# Mutating a minibinder against a Tistrella protein

A glycine near the start of a helix leaves the backbone unusually exposed at one edge of the binding site, which continues across a hydrophobic patch to a cluster of arginines. The target is a Tistrella protein with a putative pyridoxamine 5'-phosphate oxidase domain. All structures and binding changes here come from computation, not experiment.

Target sequence: MARLVYHEGEREAHRRFGVEDEAAEISDMVTDRLSLGVRRFIEARSIVFVTTVDGTGRPVTAFKARPDDMPGQPPLIRAADSKRLIMALQPWDDLDVLDNCLQDDIGIGLLFVDFDRRARYRVNGRCRAVDPAAIEAEMGTLWPQARALVEVTVDQAYANCPARIVRLIAAD

Starting minibinder, 76 residues: MKLTAEERYEKMFGLSAQWFDDFAKKYPDNPELVQKAFEDFINFDGMLERAHEAGRIGEEDELFAQFRMRFGVDFE

The two are predicted to dock like this:
Amino acid sequence: MARLVYHEGEREAHRRFGVEDEAAEISDMVTDRLSLGVRRFIEARSIVFVTTVDGTGRPVTAFKARPDDMPGQPPLIRAADSKRLIMALQPWDDLDVLDNCLQDDIGIGLLFVDFDRRARYRVNGRCRAVDPAAIEAEMGTLWPQARALVEVTVDQAYANCPARIVRLIAAD
Amino acid sequence: MKLTAEERYEKMFGLSAQWFDDFAKKYPDNPELVQKAFEDFINFDGMLERAHEAGRIGEEDELFAQFRMRFGVDFE
Repeated sequence: MARLVYHEGEREAHRRFGVEDEAAEISDMVTDRLSLGVRRFIEARSIVFVTTVDGTGRPVTAFKARPDDMPGQPPLIRAADSKRLIMALQPWDDLDVLDNCLQDDIGIGLLFVDFDRRARYRVNGRCRAVDPAAIEAEMGTLWPQARALVEVTVDQAYANCPARIVRLIAAD
Repeated sequence: MKLTAEERYEKMFGLSAQWFDDFAKKYPDNPELVQKAFEDFINFDGMLERAHEAGRIGEEDELFAQFRMRFGVDFE
């Protein structure tokens, strides 16, 4: 109980101003949209872990990375807006895993990691293969070597595992 | 000196983002603490964006109180 929390003031502020109601509604700290800070965090990542589902319903995981962080390279994943991410399937990706994302409505989990600052963010969503000609021209040409583009519709987004995980309580 | 609502939004976002960057540099050996600070930044970012979309940035004294409480600095 008293082992909380250099953030004690944060919790009190949540209670004081309709923020308490909002914090109670998002006590799981999960949302279905991406704020500006999150969109910038995602687009700055040179590494993402991708989990999806294969044809038999088993979870499978791939690693996407840029070879370096030189200026001027396109983002690994583009946040098209607060609800949509665009991911290119590049020839050097783990396509045995990532081609599963071309199936409509397939579930996907994304873990974005900033290894320098040691921060992470998670997005769960659903995939749709998109024709580059059918999306905004900037996105359709952003990755000229892409074999395919996948749109991820955001279902859940969060920084930490929400309170849905049962707290382990020592026998007191 | 009076900032517009848009200028207030941009300044609050920039200060909170800078706070997180500084926090992460201050605690290079404590990734769980940095992750908690990142969550605090993202939570504020979401509240700030919602207030901005609702046109409440110039009218929201409570956002400034939360900024002080979360980040330990006054918005001025």

The binder's second helix supplies most of the interface, supported by the first. Each variant is compared with the template, the best design so far. Residues belong to the binder unless identified as the target's.

## E39N+E62L

E39N+E62L is expected to hurt. Glu39, in helix 2, lies against target Met29 and Ala159 and hydrogen-bonds to target Asn160, while Glu62 has no stable partner. A shorter asparagine may not reach as far, but the variant cannot be placed reliably.

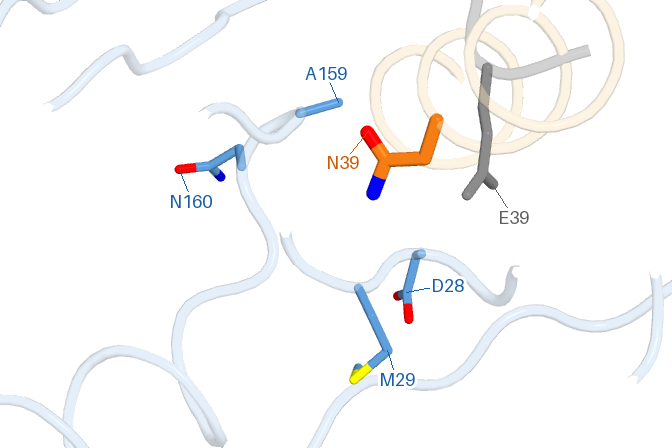
E39N near target Asp28, Met29, Ala159 and Asn160, with the old side chain gray, the new orange and the target blue. In every panel, a dashed line is a polar contact in that particular model; the text follows the consensus of the predictions, so the two can differ.

## G14D+N43R

G14D+N43R is expected to help and becomes the template. The binder shifts, Asp14 in helix 1 grazes target Arg40, and Arg43 brushes target Val19 as well as Met29, its predecessor's neighbour. Charge attraction may favor Asp14, though such faint contacts explain little.

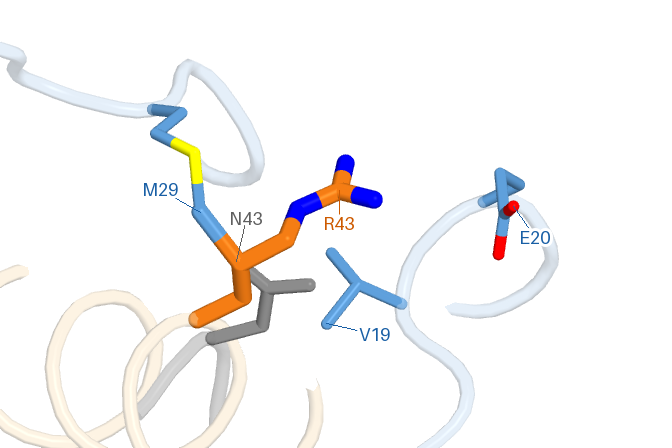
N43R near target Val19, Glu20 and Met29, with the old binder superimposed on the new pose.

## V34E+I42Y

V34E+I42Y is expected to hurt badly, and its pose is uncertain. In the template, Val34 skims target Arg117 and Arg118, and Ile42 rests on target Val38. Tyrosine may be too bulky for that hydrophobic contact, although the new charge at 34 could also matter.

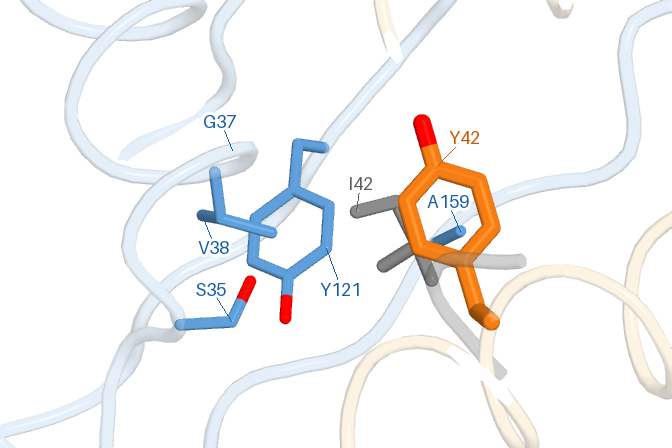
I42Y among target Gly37, Val38, Tyr121 and Ala159.

## Y27H+F71H

The pair Y27H+F71H is expected to help and is carried forward. Loop residue Tyr27 gives up a hydrogen bond to target Glu12, and Phe71 in helix 3 its packing against target Arg16 and Phe17. Neither histidine finds a lasting partner, so the gain may reflect the accompanying shift in pose.

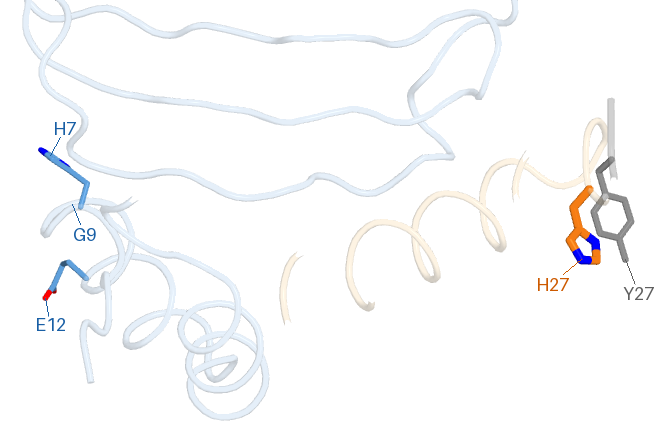
Y27H beside target His7, Gly9 and Glu12.

## D45S+G46N

Together, D45S+G46N are expected to hurt severely. Asp45 hydrogen-bonds to target Ser35 and the backbone of target Gly37, while Gly46 just reaches that serine. A carboxylate suits the free amides at a helix's start, and serine may substitute poorly, but no dependable pose emerges to check this.

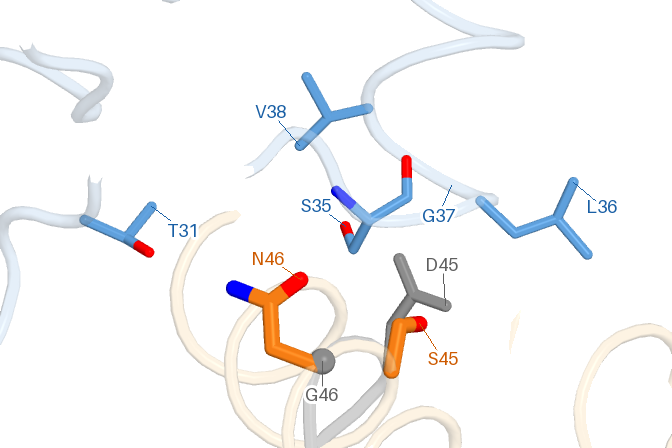
D45S+G46N overlaid on the earlier pose, near target Ser35, Leu36, Gly37 and Val38.

## E10L+F13L+I42V

E10L+F13L+I42V is expected to help, and all three mutations enter the template. Leu10 brushes target Leu36 and Arg40, where glutamate has no steady contact. Leu13 keeps the phenylalanine's packing on target Leu36 and Gly37, but not Arg40. Val42 meets target Tyr121 in addition to Val38.

Elsewhere, Asp14 gains a salt bridge with target Arg40, and Phe20 settles onto target Arg117 and Ala119. Smaller hydrophobic groups at 13 and 42 may let both helices seat better, though no single mutation can be credited.

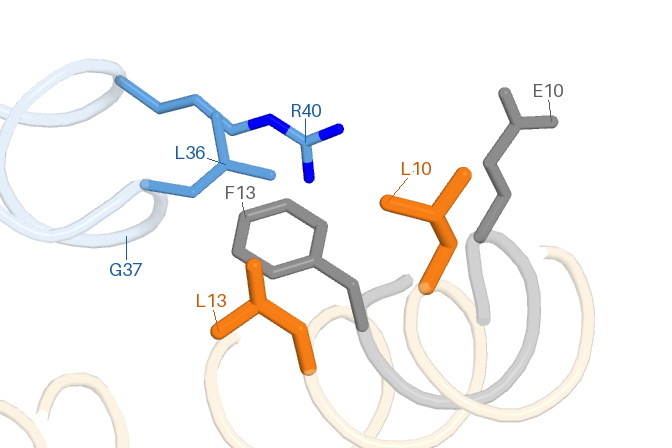
E10L+F13L facing target Leu36, Gly37 and Arg40.

## L13M+F20Q

L13M+F20Q is expected to hurt considerably. Met13 only skims the target's Leu36, Gly37 and Arg40, while Gln20 loses target Ala119 and scarcely reaches Arg117. Exchanging a branched chain and an aromatic ring for flexible side chains probably loosens helix 1 at two points.

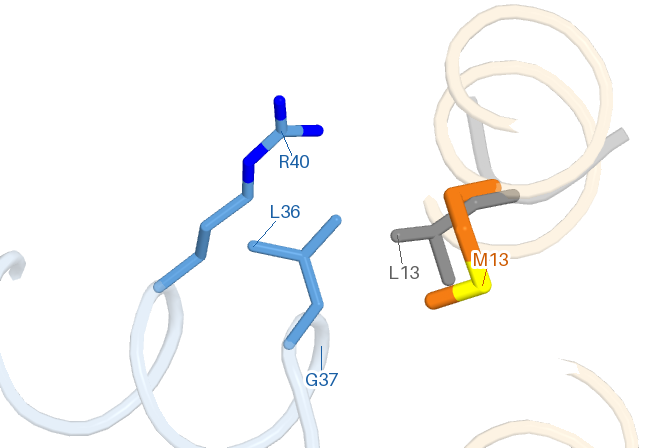
L13M beside target Leu36, Gly37 and Arg40.

## D40A+E49D

Little change is expected from D40A+E49D, so the template stands. Position 40 has no regular partner in either form. Asp49 still rests on target Ser35 but lacks the glutamate's bond to the target Leu36 backbone and its salt bridge with target Arg39, suggesting that both are dispensable here.

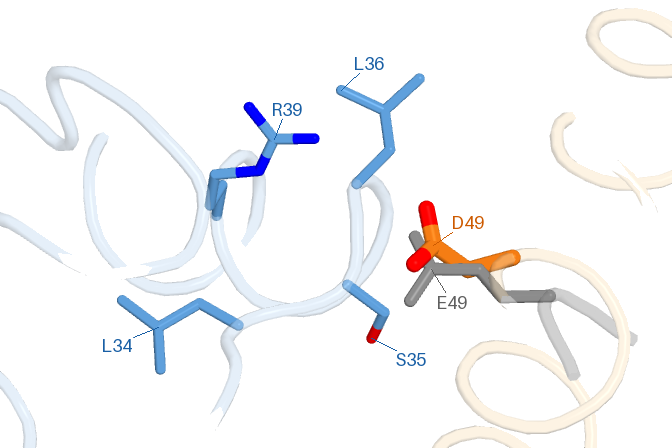
E49D near target Ser35, Leu36 and Arg39.

## D21S+D45S+I57V

The combination D21S+D45S+I57V is expected to hurt greatly. Ser21 trades a salt bridge with target Arg117 for a hydrogen bond and packing. Ser45 still bonds to target Ser35 but releases the backbone of target Gly37 and Val38. Position 57 stays out of contact, making the lost carboxylates the likelier cause.

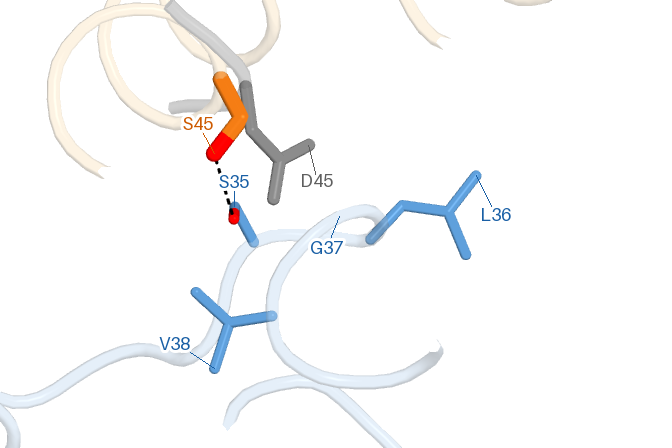
D45S facing target Ser35, Gly37 and Val38.

## F20K+A24Q+V34L

F20K+A24Q+V34L is expected to hurt sharply. Lys20 abandons the ring's contacts with target Arg117 and Ala119, perhaps repelled by the arginine. Gln24 keeps alanine's contact with target Arg117 and Leu34 presses closer to target Arg118, but the binder moves and Pro28 loses its backbone hydrogen bond to the latter.

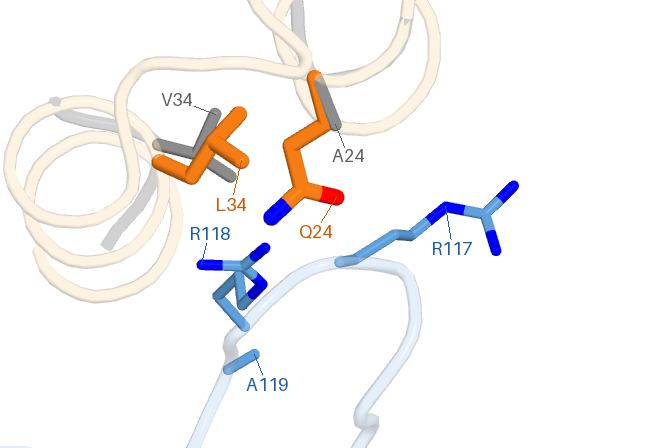
A24Q+V34L near target Arg117, Arg118 and Ala119, with the old binder superimposed on the new pose.

## G46N+E49D

G46N+E49D is expected to hurt badly. Asn46 turns glycine's faint contact with target Ser35 into a hydrogen bond, and Asp49 pairs with target Arg33 instead of Arg39. Val42 gains target Ala159, while Leu13 loses target Gly37. Because E49D is tolerated alongside D40A, suspicion falls on Asn46, whose side chain may obstruct close approach.

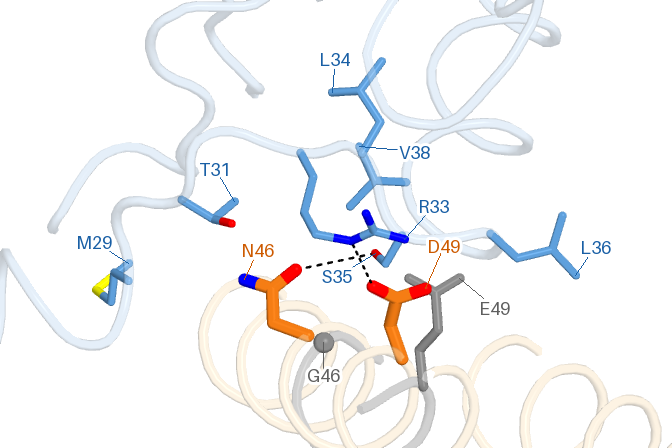
G46N+E49D near target Arg33, Ser35 and Leu36.

## D21Q+G46S

The mutations D21Q+G46S are expected to hurt. Gln21 lies against target Arg117 without aspartate's salt bridge, and Ser46, like glycine, only grazes target Ser35. Glu49 gains a salt bridge with target Arg33, apparently too little to offset the lost charge or added bulk.

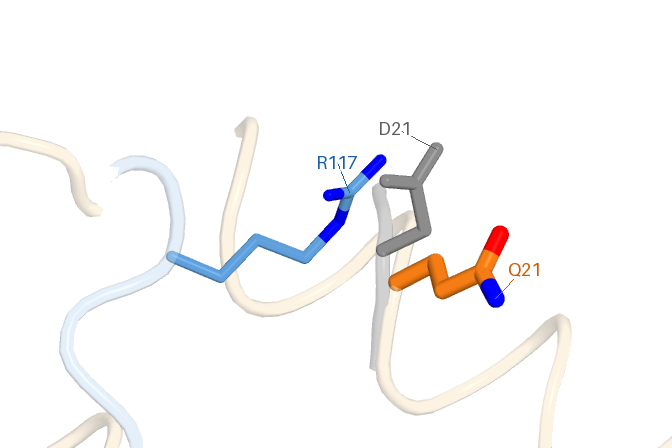
D21Q beside target Arg117.

## E39M+F41Q

E39M+F41Q is expected to hurt substantially. Met39 spreads over target Met29, Ala159, Cys161 and Pro162 but forfeits glutamate's hydrogen bond to target Asn160. Gln41 loses the ring's contact with target Gly37, and as the pose shifts, Leu13 and Asp45 also stop packing there. Extra nonpolar contact seems a poor exchange for these losses.

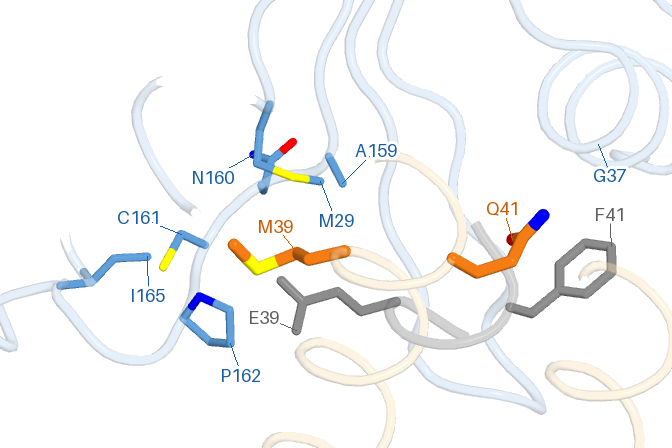
E39M+F41Q with target Met29, Gly37, Asn160 and Pro162.

## Q35Y+F38D+E39M

Q35Y+F38D+E39M is expected to hurt severely and yields no trustworthy pose. Gln35 hydrogen-bonds to target Asn160 and the backbone of target Arg120 and Ala159, and Phe38 covers target Phe41, Ala119, Tyr121 and Ala159. Tyrosine and methionine probably disrupt the polar network around target Asn160, while aspartate would bury a charge.

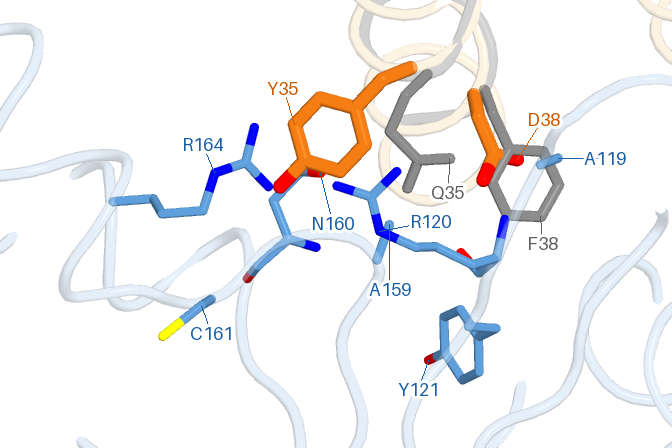
Q35Y+F38D overlaid on the earlier pose, near target Arg120, Tyr121, Ala159 and Asn160.

## F20G+A24L+E49R

In combination, F20G+A24L+E49R are expected to hurt greatly. With the placement unresolved, the reasons are tentative: glycine removes the ring lying on target Arg117 and Ala119, leucine may crowd Ala24's spot on that arginine, and Arg49 would face a like charge at target Arg39.

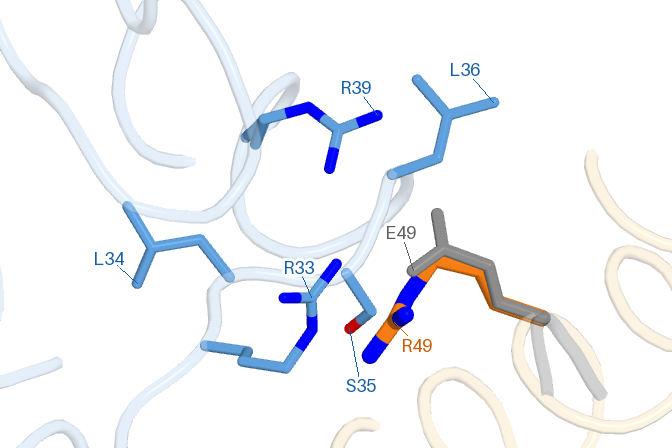
E49R overlaid on the earlier pose, near target Arg33, Ser35 and Arg39.

## F20D+N30W+E49S

F20D+N30W+E49S is expected to hurt heavily, with no clear binding position. Asp20 could complement target Arg117 in charge but sacrifices the aromatic surface. Trp30 adds bulk where asparagine skims target Arg118, and Ser49 cannot keep the salt bridge with target Arg39. Any of these may contribute.

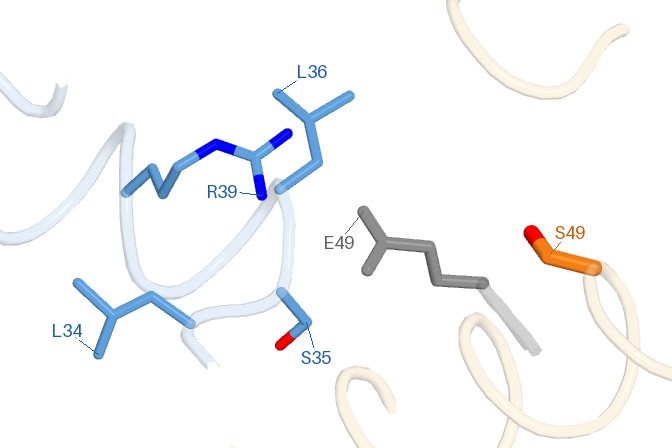
E49S overlaid on the earlier pose, near target Ser35, Leu36 and Arg39.

## D21H+D45E+G46T

D21H+D45E+G46T is expected to hurt badly and cannot be positioned with confidence. Histidine probably forfeits the salt bridge with target Arg117. Glu45 keeps its charge but may overshoot the backbone of target Gly37 and Val38, while Thr46 may crowd target Ser35.

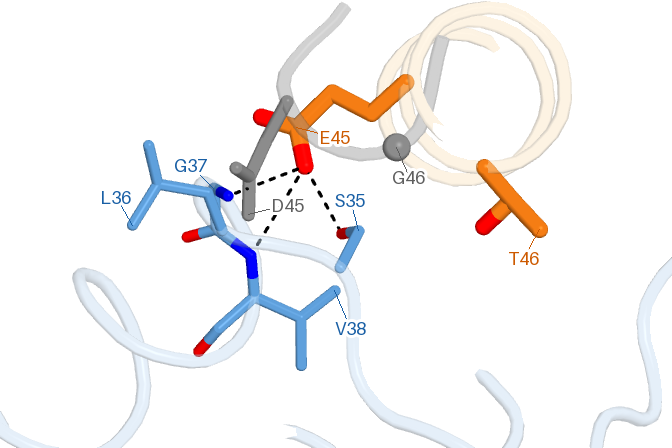
D45E+G46T facing target Ser35, Gly37 and Val38.

## The final design and what the target favors

The best design carries E10L+F13L+G14D+Y27H+I42V+N43R+F71H. Its interface is confidently modelled, and it is predicted to bind far better than the starting design.

Final sequence: MKLTAEERYLKMLDLSAQWFDDFAKKHPDNPELVQKAFEDFVRFDGMLERAHEAGRIGEEDELFAQFRMRHGVDFE

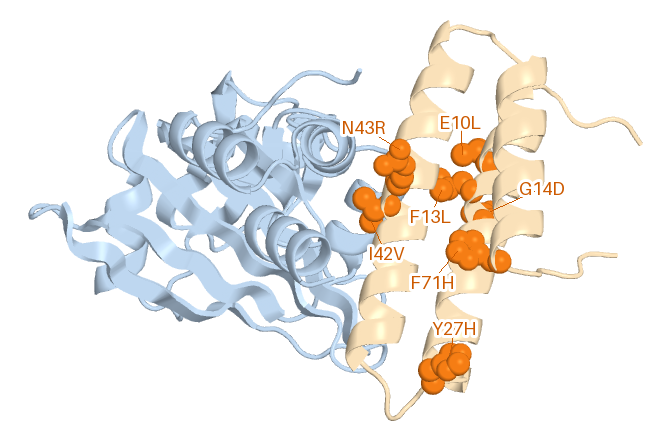
The final complex, with the target pale blue, the binder pale orange and the mutated side chains as orange spheres.

The predictions favor a closely fitted hydrophobic face: Phe38 and a compact Val42 near target Tyr121, Leu13 and Phe41 over target Gly37, and Phe20 on target Arg117 and Ala119. Every variant lacking Phe20 fares much worse, although always with other mutations present.

Around that face, they favor a short carboxylate, Asp45, at the start of the target helix, with glycine beside it at 46. Gln35 and Glu39 supply hydrogen bonds around target Asn160. Asp14, Asp21 and Glu32 pair with target Arg40, Arg117 and Arg164 respectively, and Arg43 with target Asp28, while position 49 appears to accept either acid.

Since mutations arrive in groups, the cautions remain inferences. The predictions disfavor polar replacements for the phenylalanines at 20, 38 and 41, a bulky ring at 42, any side chain at 46, and the loss of aspartate at 21 or 45.